Shaping a nanobody against a LysR family regulator

Our starting design is a nanobody that sits against a LysR family transcriptional regulator from Actinomycetes, using all three CDR loops and part of its framework. Both the structures and the binding outcomes are computer predictions, not measurements.

The target, possibly one domain of the protein, is: MPHSEPDASTAPLDISLLRTFLAVHRAGSFTAAARLLGLSQPTVTTQMRSLEEQLGRELFERQPRGVVPTSVADELAAEVAAPLDALAAVADRRGAGADQPPDRSE

The starting nanobody is: EVQLVESGGGLVQAGGSLRLSCAASGSFSSTGAQRWYRQAPGKQRELVASISPDDDTYYVDSVKGRFTISRDNAENTLYLQMNSLKPEDTAVYYCWDSSLGRWQERYWGQGTQVTVSS

Numbering runs sequentially along each chain, without an antibody scheme. The binder's A33 and R35 hydrogen-bond to the backbone of target R26 and H25, and its W96, S98 and R102 lean on those two residues. Framework Y37 bonds to target D74, while L47 and Y58 cover target V68.

In each round we compare a variant with the best design so far, the reference. Mutated positions are always the binder's, and the residues they touch are the target's.

We begin with D to T at position 56 and W to L at position 103. D56 has no steady partner, and W103 grazes D85. The prediction, in summary, is a setback. The model cannot place this variant reliably, and such sparse contacts do not explain why.

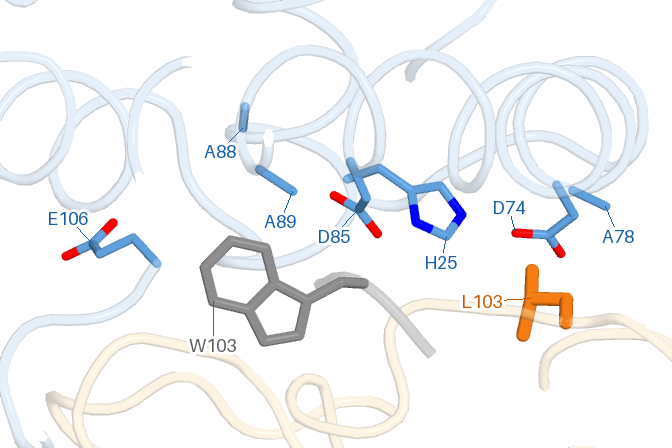
W to L at position 103 on the earlier pose, near target H25, A78 and D85, with the old side chain gray, the new orange and the target blue. Only one of the repeated predictions is pictured each time, with dashes for its possible hydrogen bonds; the text goes by what most predictions agree on, which may be fewer bonds.

Round two tries A to V at position 33, S to V at 52 and Y to L at 58. A33 bonds backbone to backbone with R26, S52 brushes A27, and Y58 rests on V68. Introducing these lowers predicted affinity. No dependable pose emerges; valine might crowd the backbone bond, but any of the three could be responsible.

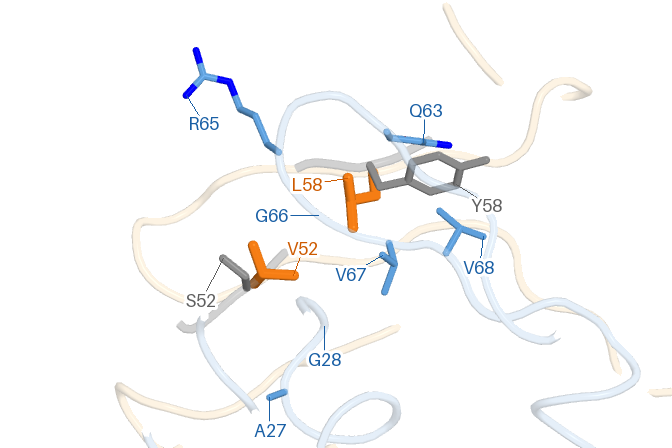
Y to L at position 58 and S to V at 52, near target A27, G28 and V68.

Round three makes Y to I at position 58, over V68, and L to V at 100, which has no regular contact. Next to the reference, this variant is predicted to bind better, so both mutations stay. I58 meets Q63, G66, V67 and V68, and binder D56 gains a salt bridge to R65. V100 remains unengaged, suggesting that the compact, branched isoleucine helps by fitting this strand.

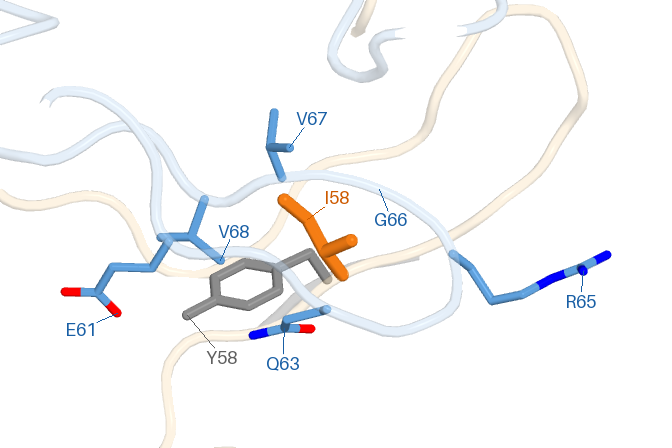
Y to I at position 58, beside target Q63, G66, V67 and V68.

Next come S to L at position 52, S to A at 98 and E to K at 105. S52 skims A27, S98 lies against R26, and E105 has no lasting partner. The computed outlook is positive, and all three carry forward. L52 now covers G28, A98 still meets R26, and K105 stays free. Glycine leaves room for a hydrophobic neighbor, which may offset the loss of salt bridges to target R35 and R65.

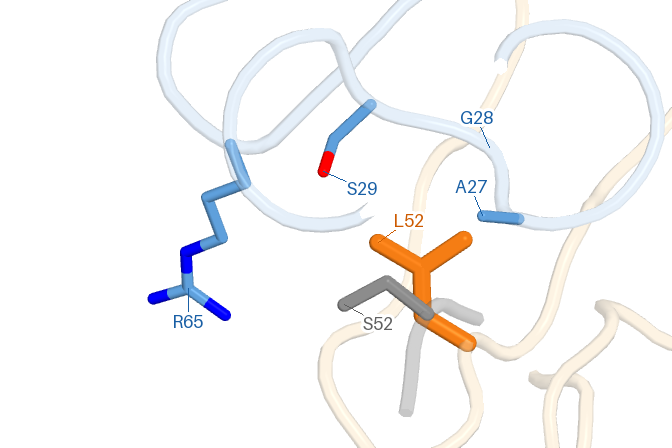
S to L at position 52, near target A27, G28 and S29.

Round five tests T to I at position 31, which touches L36, and R to S at 35, which bonds to the H25 backbone. The predicted result is a large setback. The pose becomes uncertain, plausibly because serine cannot match arginine's reach.

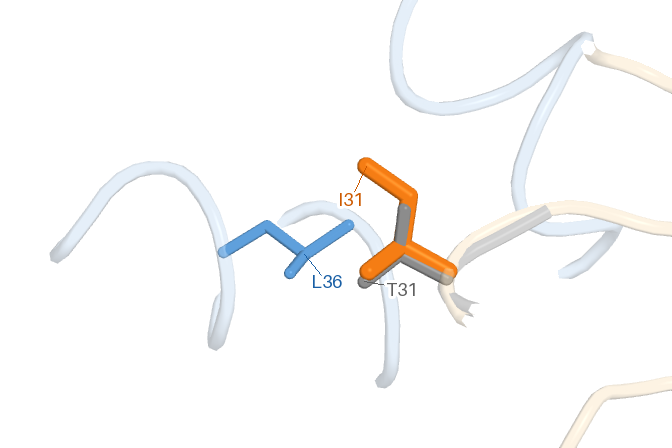
T to I at position 31 on the earlier pose, beside target L36.

Round six combines R to N at position 35, Y to F at 59 and Y to W at 107. R35 holds H25, the Y59 backbone bonds to Q63, and Y107 has no steady partner. These mutations sharply lower predicted affinity. The binder docks differently, with N35 bonding to the A27 backbone and neither aromatic engaged. The shorter side chain may be unable to anchor the original arrangement.

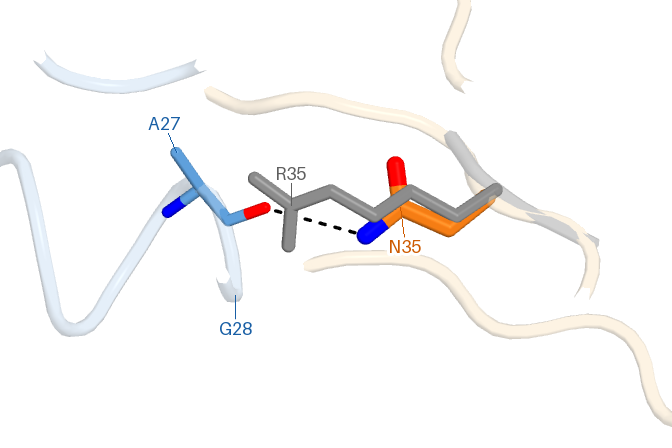
R to N at position 35, with the old binder on the new pose, near target A27 and G28.

Round seven pairs D to T at position 56, now resting against R65, with Q to T at 104, which has no regular contact. This variant is expected to bind better than the reference and replaces it. T56 keeps the R65 contact, and T104 stays free. Elsewhere, binder Q44 meets S71 and bonds to E75, while A98 gains a backbone bond to R26, so the benefit may be indirect. T56 also appeared in round one's setback, where its companion mutation and background differed.

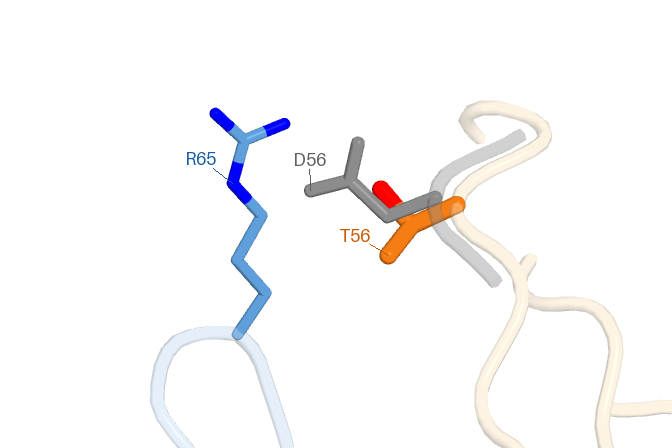
D to T at position 56, beside target R65.

Round eight brings A to D at position 33, the backbone partner of R26, and Y to F at 59, currently unengaged. The predicted outlook is strongly negative, and no convincing pose is found. Aspartate might seem a match for arginine, but burying a charge beside a backbone bond could be costly.

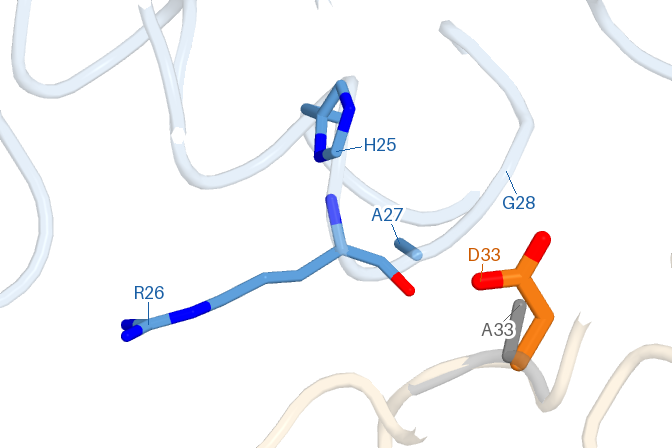
A to D at position 33 on the earlier pose, near target H25, R26 and A27.

In round nine we try A to G at position 33, again opposite R26, and Y to F at 107, which now lies on A77 and A78. The prediction amounts to a setback. Both residues keep those contacts, so the cause is unclear, though glycine may loosen the loop.

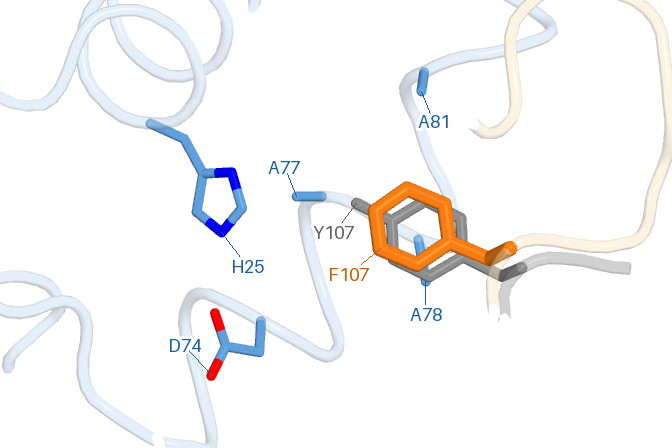
Y to F at position 107, near target D74, A77 and A78.

Round ten makes L to P at position 52 and W to G at 96, residues that cover G28 and H25 respectively. Introducing them greatly reduces predicted affinity. The model finds no trustworthy placement. Glycine removes a broad aromatic surface and proline constrains the backbone, so either could be at fault.

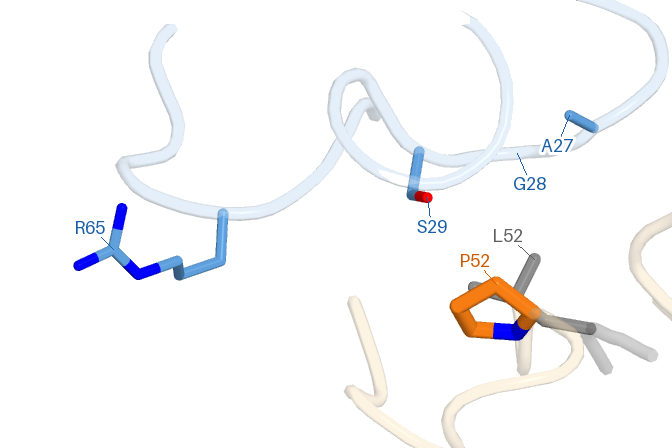
L to P at position 52, near target A27, G28 and S29.

Round eleven tries T to L at position 31, R to Y at 35 and Y to H at 107. T31 touches L36, R35 holds H25 and now P69, and Y107 covers A77 and A78. Against the reference, modelled binding is far worse. The docking is unresolved; perhaps a rigid ring cannot substitute for the flexible arginine.

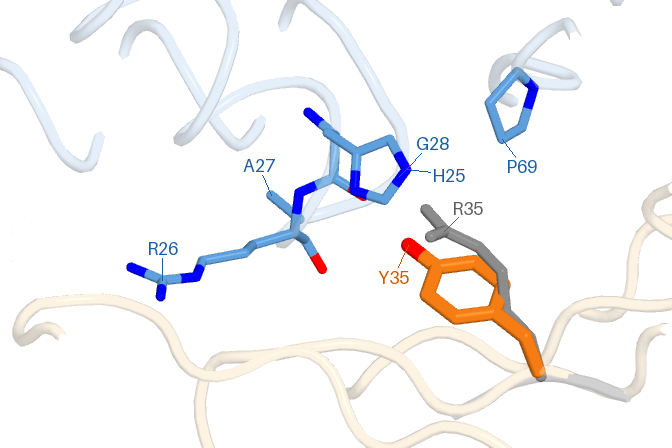
R to Y at position 35 on the earlier pose, near target H25 and P69.

Round twelve takes R to N at position 35 and W to N at 96, both partners of H25. The computed outlook is very poor, again without a reliable pose. Two short polar side chains probably leave the histidine with too little support.

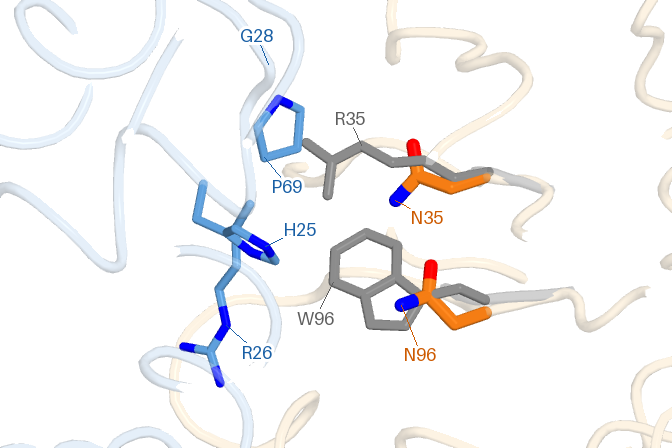
R to N at position 35 and W to N at 96 on the earlier pose, around target H25.

Round thirteen tests I to F at position 58, now against G66, and V to I at 100, which grazes R26 and A81. In sum, a large setback is predicted. F58 reaches Q63, R65, G66 and V68, while I100 disengages. The binder shifts, losing its hold on S71 and A77, so the ring may gain local contact at the expense of overall fit.

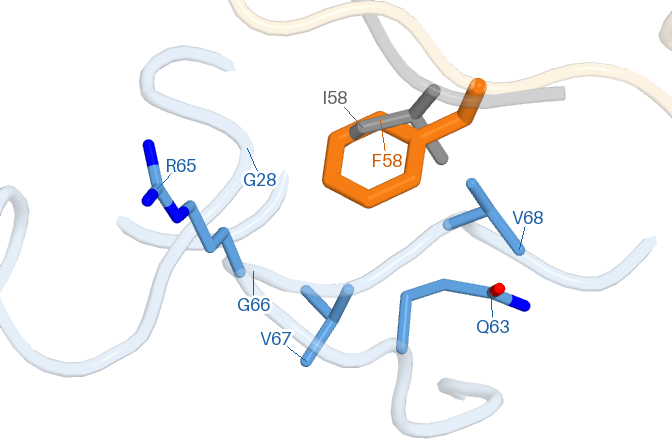
I to F at position 58, beside target Q63, R65, G66 and V68.

Round fourteen combines T to L at position 31, P to G at 53 and R to N at 102. These touch L36, A27 (lightly) and, by now, D85. The mutations lower expected affinity. L31 keeps its partner, but the other two lose theirs, and the shifted binder gives up S71 and the A98 backbone bond. Removing a positive charge near D85, or proline's stiffness, could contribute.

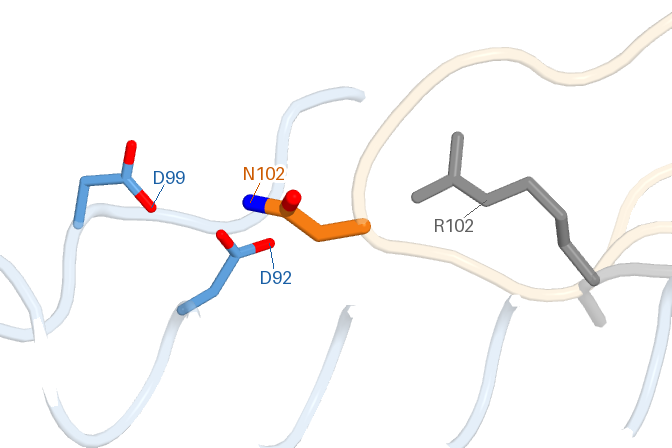
R to N at position 102, with the old binder on the new pose, near target D92 and D99.

Round fifteen tries T to V at position 31, against L36, R to K at 35, against H25 and P69, and Y to F at the unengaged 59. The variant is predicted to bind far worse than the reference. V31 keeps L36, and the F59 backbone bonds to Q63. K35 retains the H25 bond but misses P69, and binder Y107 loses A77. Charge alone may not replace arginine's shape, although F59 has also appeared only in large setbacks.

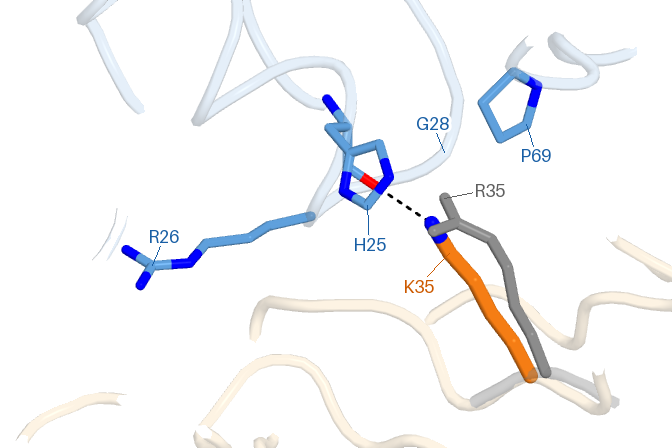
R to K at position 35, near target H25 and P69.

Round sixteen makes G to S at position 32, which brushes R26 and A27, and A to V at 33, bonded to R26. The modelled outlook is strongly negative. S32 only grazes R26, while V33 keeps its bond and presses on R26, A27 and G28. The binder shifts and loses S71 and the A98 backbone bond, suggesting that extra bulk displaces it.

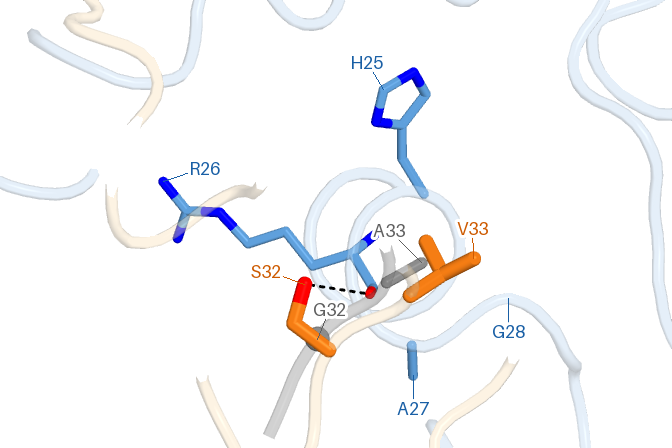
A to V at position 33 and G to S at 32, beside target R26, A27 and G28.

Round seventeen pairs Y to N at position 59, without a steady partner, and A to G at 98, which rests on R26 and bonds to it through its backbone. The prediction is a setback. N59 stays free, G98 merely skims R26, and the binder's contacts with S71 and D85 vanish. Alanine's methyl group may help hold the loop in place.

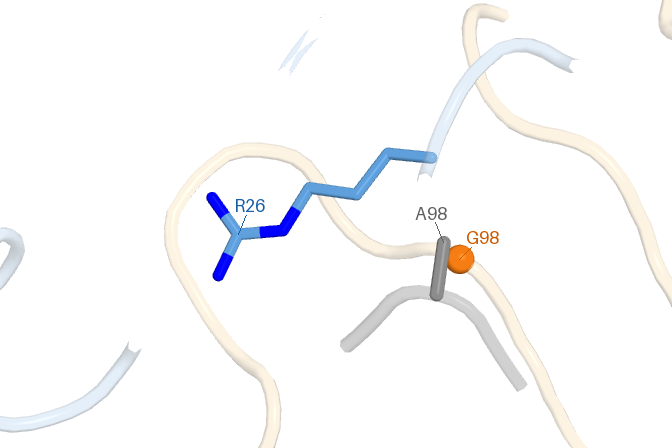
A to G at position 98, beside target R26.

The best design is therefore round seven's, which includes the mutations from rounds three and four. It has a confidently modelled interface and is predicted to bind far better than the start.

Its sequence is: EVQLVESGGGLVQAGGSLRLSCAASGSFSSTGAQRWYRQAPGKQRELVASILPDDTTIYVDSVKGRFTISRDNAENTLYLQMNSLKPEDTAVYYCWDASVGRWTKRYWGQGTQVTVSS

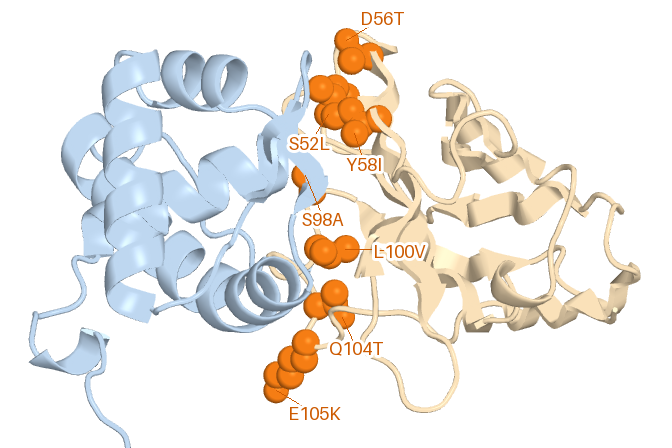
The whole final complex, with the target pale blue, the binder pale orange and side chains that differ from the start as orange spheres.

What does this target want? Mutations always came in groups, so single-position lessons remain inferences. The predictions favor a binder that grips target H25 with a long arginine at 35 and a broad tryptophan at 96, and meets R26 through backbone bonds from small alanines at 33 and 98. They favor leucine at 52 over target G28, isoleucine at 58 by G66, and threonines at 31 and 56 against L36 and R65.

Around that core, the favored design keeps binder R102 by target D85 and Y107 on A77 and A78. Its framework Y37, Q44 and R45 supply polar contacts to target D74, E75 and S71, and L47 covers V68. The predictions argue against replacing the binder's R35 or W96, putting bulk or charge at 33, using glycine at 33 or 98, or adding local contact that pulls the framework away from target S71.